# Nanobody substitutions against a RelE/ParE family toxin

The target is a type II toxin-antitoxin system RelE/ParE family toxin from an unclassified Brevundimonas.

Target sequence: MEIASIRHKALRQFAETGRSKGLPAALVGRLTNILAYIDAIATEDELLFPPNFGAHRLTGDRAGVWSLVLTRNWRLTFRVTPDLEIEDMDLEDYH

Starting nanobody, numbered sequentially along the chain: EVQLQESGGGLVQAGGSLRLSCAASGSSSPILVAGWYRQAPGKQREVVAVIFIDGETDYVDSVKGRFTISRDNAKNTVYLQMNSLKPEDTAVYYCNVKLEGQSRPAEWGKGTLVTVSS

Predicted starting complex, target first:
Amino acid sequence: MEIASIRHKALRQFAETGRSKGLPAALVGRLTNILAYIDAIATEDELLFPPNFGAHRLTGDRAGVWSLVLTRNWRLTFRVTPDLEIEDMDLEDYH
Amino acid sequence: EVQLQESGGGLVQAGGSLRLSCAASGSSSPILVAGWYRQAPGKQREVVAVIFIDGETDYVDSVKGRFTISRDNAKNTVYLQMNSLKPEDTAVYYCNVKLEGQSRPAEWGKGTLVTVSS
């Protein structure tokens, strides 16, 4: 699926250039795997396949937002459009 | 342009084994993620297993403990060892790869047919 927009500045730089400056070092390997997987898939339901990604949709005020587990305290979040593009990709710190 | 060639399919009795190979040619870029997929008659292609560049793997529940995905980076080749085969494993098996520096996965190959008789 195509990534149409990334909110987090350091994540956007990493996705575009491979440079990891501004990202917690512990996230870099996992982000590499997740971003490569997202590029490789064609359907939204394929996000659920790797159980270690912990992928699920949020509820309530954030209904329809996807959340993937990076670490205990960090999440990768985004939306998927009807055209199967990923928008508003962001890193969230859940201290 | 990357080209994928699946091989190793065939007719086997239930409980048997097969080893599938997927050769990726036309590029020397590292494989970031590779997967095996299968398509049974009248069904959509579904993921079976994936392997990441760091060696992490994931499997669909129906094949866990029976199938093993592996890779040989020097040969740009991905393997699927299939043990304890069941009739429900009958399908055309396809591989796909996402290479470093490319925004899209490779084009699908022709696949390799696996038929498991009871």

All structures and binding outcomes here are computed predictions, and none has been measured.

## Tyr59Leu

The binder's Tyr59, in CDR2, only grazes target Phe49. Replacing it with leucine is predicted to stabilize the complex, and this variant becomes the current lead. Leu59 makes the same marginal contact, so the contacts do not explain the gain.

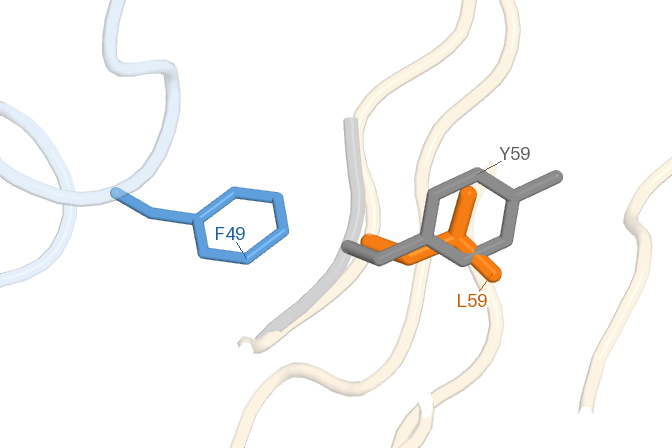
Tyr59Leu beside target Phe49, with the old side chain in gray, the new one in orange and target residues in blue. Only one of the repeated predictions is pictured each time, with dashes for its possible hydrogen bonds; the discussion ignores those that don't recur across predictions.

## Val33Phe

In CDR1, Val33 rests against Ala36 and Tyr37 on a target helix. With phenylalanine here, the binder is much less likely to bind, by the model, and the current lead stays.

Phe33 also reaches target Asn33, but the binder shifts. Its Phe52 loses target Tyr37, and its Asp54 loses a hydrogen bond to Asn33, although Ile53 gains one through the backbone. The ring probably crowds its neighbors in this setting.

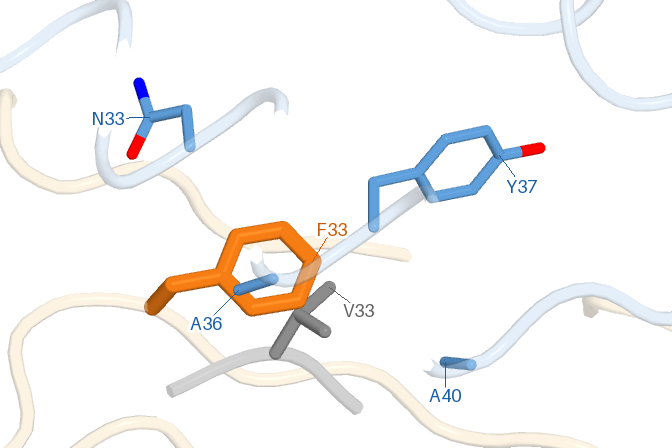
Val33Phe with target Asn33, Ala36, Tyr37 and Ala40.

## Asp58Phe

Asp58, in CDR2, lies against the target's Phe49, Pro50 and Pro51. The substitution is predicted to stabilize the complex and joins Leu59 in the current lead.

Phe58 keeps these contacts and adds target Asn52. Elsewhere, binder Tyr37 gains a hydrogen bond to target Glu46, and binder Val50 meets target Tyr37. An aromatic ring plausibly suits this nonpolar patch better than a carboxylate, which is costly to remove from water.

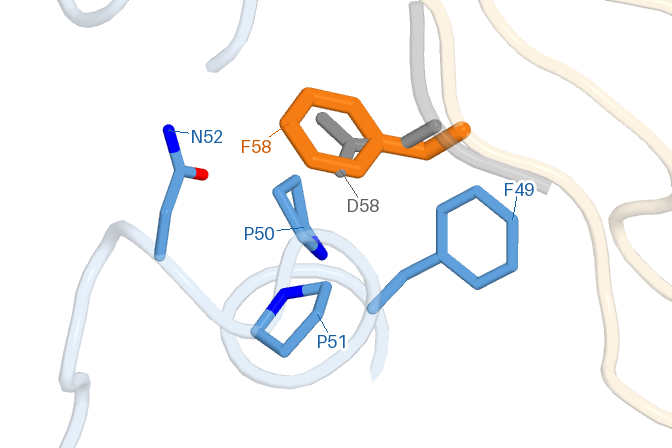
Asp58Phe with target Phe49, Pro50, Pro51 and Asn52.

## Phe52Leu

The CDR2 residue Phe52 sits against target Asn33, Tyr37 and Phe53. Leucine is predicted to destabilize the complex and is not kept.

Leu52 touches the same residues, but binder Leu32 loses target Ala36, and binder Asn96 and Pro105 lose target Ala40. The smaller side chain may fill the space less well while position 33 is still valine.

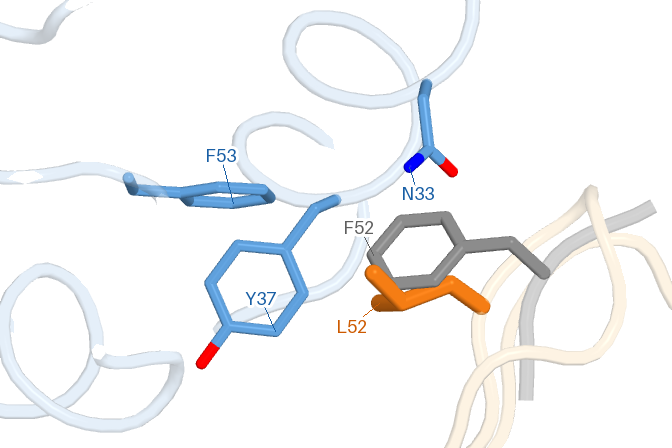
Phe52Leu with target Asn33, Tyr37 and Phe53.

## Ser103Thr

Ser103, in CDR3, brushes target Asp39. By the model, the threonine variant is less likely to bind, so serine stays. Thr103 is just as loosely engaged with Asp39, and the contacts offer no reason for the loss.

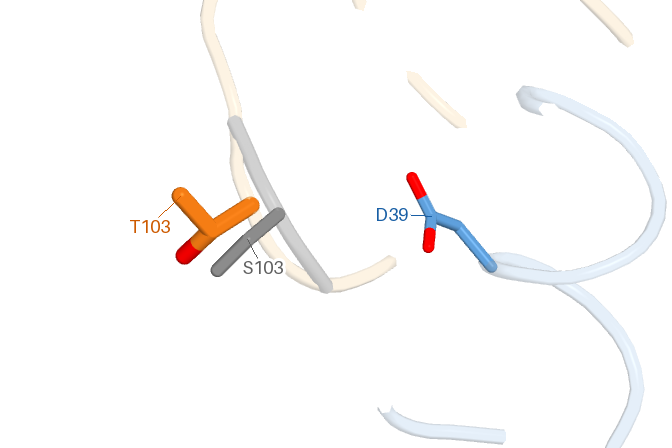
Ser103Thr beside target Asp39.

## Asp54His + Phe58His + Pro105Phe

In the current lead, Asp54 hydrogen-bonds to target Asn33, Phe58 covers the target from Phe49 to Asn52, and Pro105 in CDR3 touches target Ala40. Together, the substitutions are predicted to destabilize the complex severely, and all are dropped.

No reliable binding arrangement emerges. A more polar ring at position 58 may suit its patch poorly, but the variant cannot assign blame to any one change.

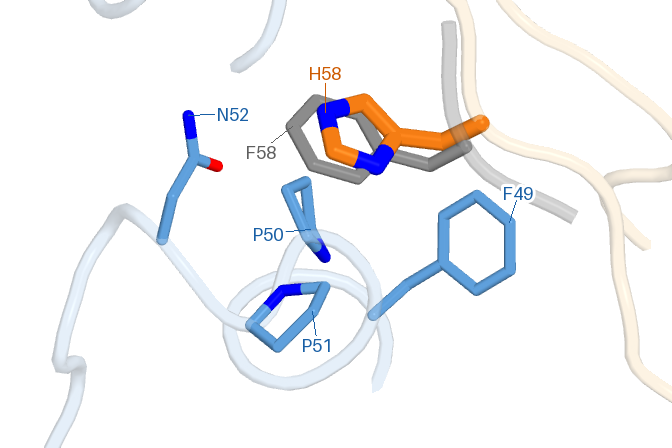
Phe58His with target Phe49, Pro50, Pro51 and Asn52.

## Phe52Arg

This variant puts arginine where Phe52 meets target Asn33, Tyr37 and Phe53. It is far less likely to bind, by the model, and is set aside.

The model cannot place this binder with confidence. A likely reason is that a long, positively charged side chain enters a largely aromatic site with no acidic residue among its former contacts.

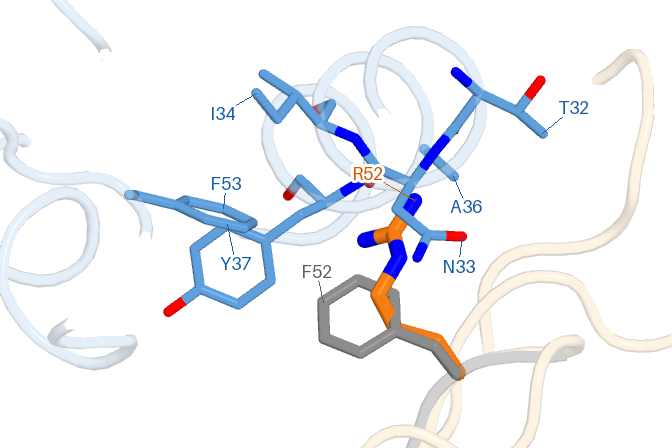
Phe52Arg laid onto the earlier design's pose, with target Thr32, Asn33, Ile34, Ala36, Tyr37 and Phe53.

## Glu56Tyr + Leu59Ile + Pro105Phe

Glu56, in CDR2, hydrogen-bonds to target Asn52, while Leu59 skims target Phe49 and Pro105 touches target Ala40. The combination leaves the predicted stability about unchanged, and the current lead stands.

The binder shifts, with Tyr56 lying against Asn52 and Phe105 spreading over target Ala36, Asp39 and Ala40. Ile59 has no consistent contact, and binder Tyr37 loses its hydrogen bond to target Glu46. New packing may roughly offset the lost polar interactions.

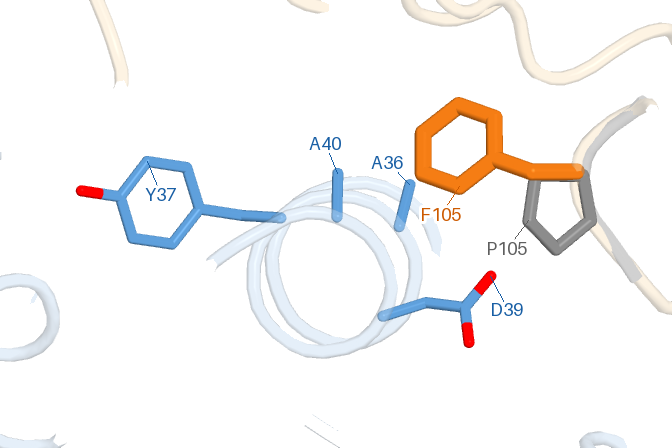
Pro105Phe, with the old binder laid onto the new pose, beside target Ala36, Tyr37, Asp39 and Ala40.

## Arg104Gly

Arg104, in CDR3, has no lasting contact with the target. Changing it to glycine is predicted to destabilize the complex, so arginine remains.

Gly104 makes no steady contact either, but neighboring Pro105 loses target Ala40. Glycine may loosen the loop, which would let a residue outside the interface affect one within it.

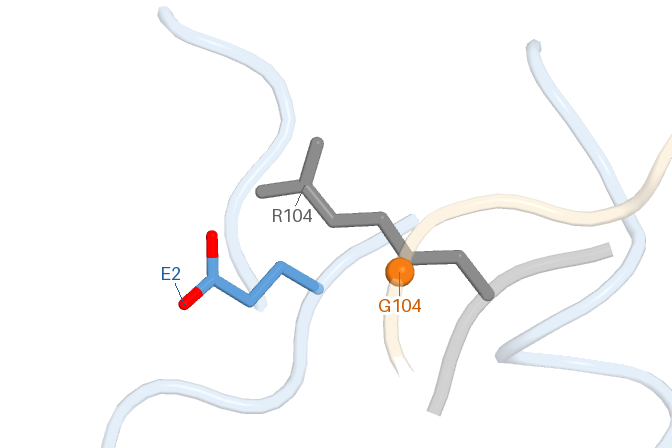
Arg104Gly near target Glu2.

## Asp54Asn

The binder's Asp54 forms a hydrogen bond with target Asn33. By the model, the asparagine variant is about as likely to bind as the current lead, which is retained. Asn54 only grazes Asn33, suggesting that neither this hydrogen bond nor the negative charge contributes much.

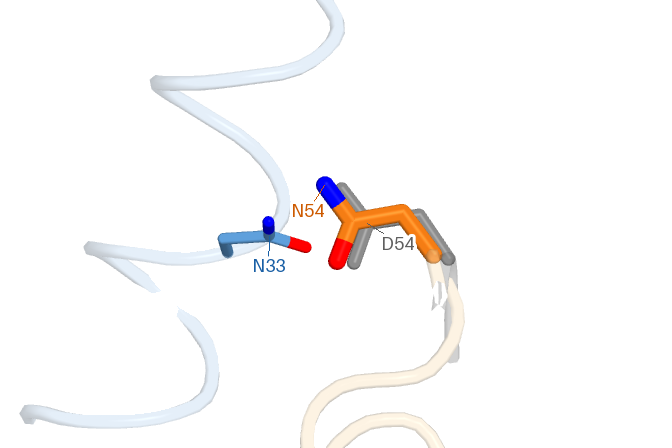
Asp54Asn beside target Asn33.

## Pro105Asp

Pro105 rests on target Ala40. Aspartate in its place is predicted to destabilize the complex and is not carried forward.

Asp105 holds no steady contact with the target. The substitution removes a nonpolar, loop-stiffening ring and brings negative charge toward the region of target Asp39, and either effect could contribute.

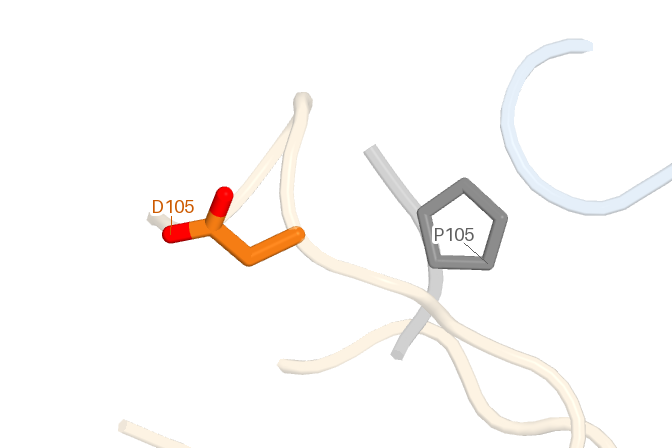
Pro105Asp, with the old binder laid onto the new pose and no target residue close enough to be drawn.

## Val33Trp

Here tryptophan replaces Val33, which contacts target Ala36 and Tyr37. A large destabilization of the complex is predicted, and valine stays.

Trp33 extends to target Asn33 and Ala40, but the binder shifts, separating its Leu32 from target Ala36 and its Tyr37 from target Glu46. As with Val33Phe, a large ring seems hard to accommodate while Phe52 is present, even though it touches more of the target.

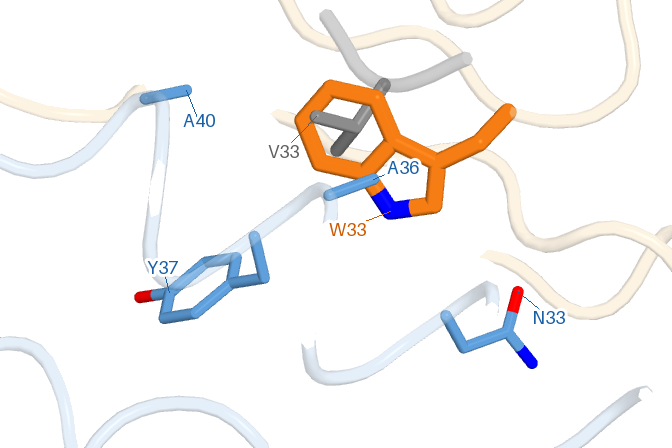
Val33Trp with target Asn33, Ala36, Tyr37 and Ala40.

## Asp54Asn + Phe58Asp + Pro105Arg

These substitutions affect Asp54 at target Asn33, Phe58 on the target's Phe49 to Asn52 stretch, and Pro105 at target Ala40. Predicted stability is about the same, and the current lead is unchanged.

Asn54 hydrogen-bonds to Asn33, Asp58 loses Asn52, and Arg105 finds no steady partner. However, binder Arg104 now bonds to the backbone of target Ile3, and binder Ala106 takes over Ala40. These CDR3 contacts may make up for undoing the earlier gain at position 58.

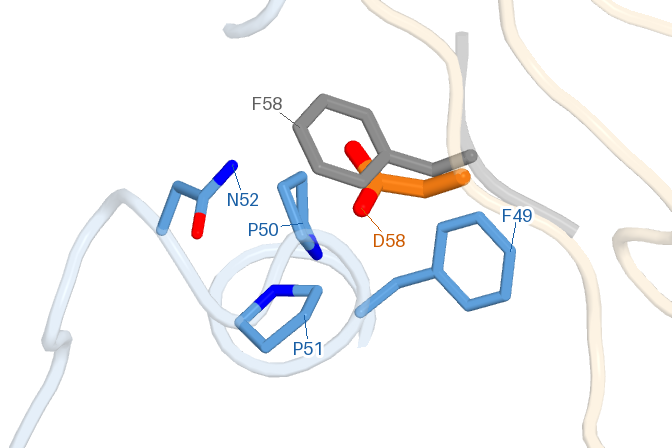
Phe58Asp with target Phe49, Pro50, Pro51 and Asn52.

## Val50Phe + Phe52Val + Lys98Leu

Val50, in CDR2, contacts target Tyr37 and Phe49, and Phe52 contacts target Asn33, Tyr37 and Phe53. Lys98, in CDR3, touches target Ala36 and forms a salt bridge with target Asp39. The model finds this variant much less likely to bind, and it is discarded.

The binder docks differently, with Phe50 on target Gly54, Ala55 and His56, Val52 on target Val69, and Leu98 on target Asn52. Reshaping the nonpolar center while removing the salt bridge probably undermines the original fit, though the effects cannot be separated.

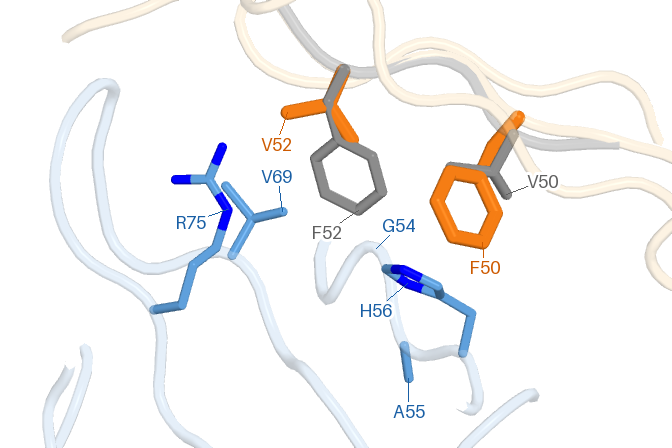
Val50Phe + Phe52Val, with the old binder laid onto the new pose, beside target Gly54, Ala55, His56, Val69 and Arg75.

## Val33Phe + Phe52Leu + Ser103Thr

Val33 touches target Ala36 and Tyr37, Phe52 touches target Asn33, Tyr37 and Phe53, and Ser103 grazes target Asp39. In combination, the substitutions are predicted to stabilize the complex, and all enter the current lead.

The binder shifts so that Phe33 covers target Asn33, Ala36 and Tyr37, Leu52 keeps only Asn33, and Thr103 reaches target Thr17. In the framework, binder Tyr37 trades target Glu46 for Ala40, Arg45 bonds to the Ala40 backbone, and Val47 meets target Tyr37.

Each substitution was unfavorable when tried alone. One plausible reading is that the smaller Leu52 makes room for Phe33, which supplies the aromatic packing that position 52 gives up. No variant tests that pair without Thr103.

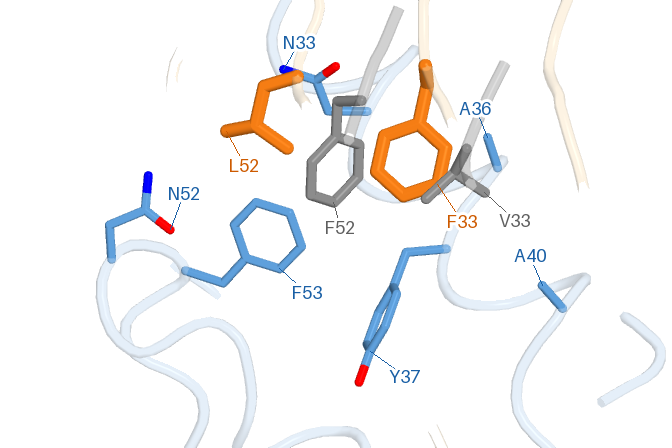
Val33Phe + Phe52Leu with target Asn33, Ala36, Tyr37, Ala40, Asn52 and Phe53.

## Thr103Asn

Thr103 lies against target Thr17. Asparagine here is predicted to destabilize the complex strongly, so threonine is retained.

Asn103 still touches Thr17 and adds a hydrogen bond to the backbone of target Glu16. Threonine's compact, branched shape may fit better in this arrangement, but the contacts do not account for so large a loss.

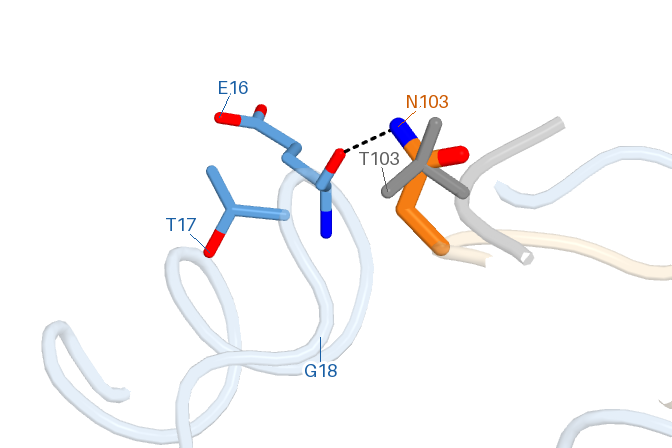
Thr103Asn with target Glu16, Thr17 and Gly18.

## The final design

The best design overall carries Val33Phe + Phe52Leu + Asp58Phe + Tyr59Leu + Ser103Thr. By the model, it is far more likely to bind than the starting nanobody, and its interface is predicted with confidence.

Final sequence: EVQLQESGGGLVQAGGSLRLSCAASGSSSPILFAGWYRQAPGKQREVVAVILIDGETFLVDSVKGRFTISRDNAKNTVYLQMNSLKPEDTAVYYCNVKLEGQTRPAEWGKGTLVTVSS

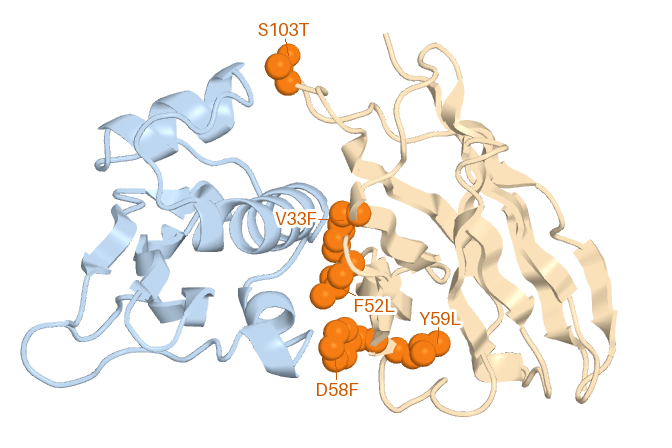
The final complex, with the target in pale blue, the binder in pale orange and the side chains that differ from the start as orange spheres.

## What this target wants from a binder

The predictions favor mostly nonpolar coverage of the target helix around Asn33, Ala36, Tyr37 and Ala40, and of the stretch from Phe49 to Asn52. On that stretch they favor an aromatic ring at binder position 58, with valines 47, 50 and 60 gathered around target Phe49. Leucine is preferred to tyrosine at 59, for unclear reasons.

On the helix, binder positions 33 and 52 appear to have room for a single ring between them. The best result pairs Phe33 with Leu52, alongside Thr103 against target Thr17. Binder Ile53, Lys98, Pro105, Tyr37 and Trp108 complete the packing along the helix. Hydrogen bonds involving backbone atoms link binder Ile53 to target Asn33, Arg45 to target Ala40, and Val47 to target Glu46.

The predictions disfavor a large ring at binder position 33 while Phe52 remains, arginine at 52, asparagine in place of Thr103, glycine at 104 and aspartate at 105. They do not reliably reward extra contacts or hydrogen bonds. What they favor is side chains that fit together, so a substitution that is unfavorable alone can be worth retesting with a compensating neighbor.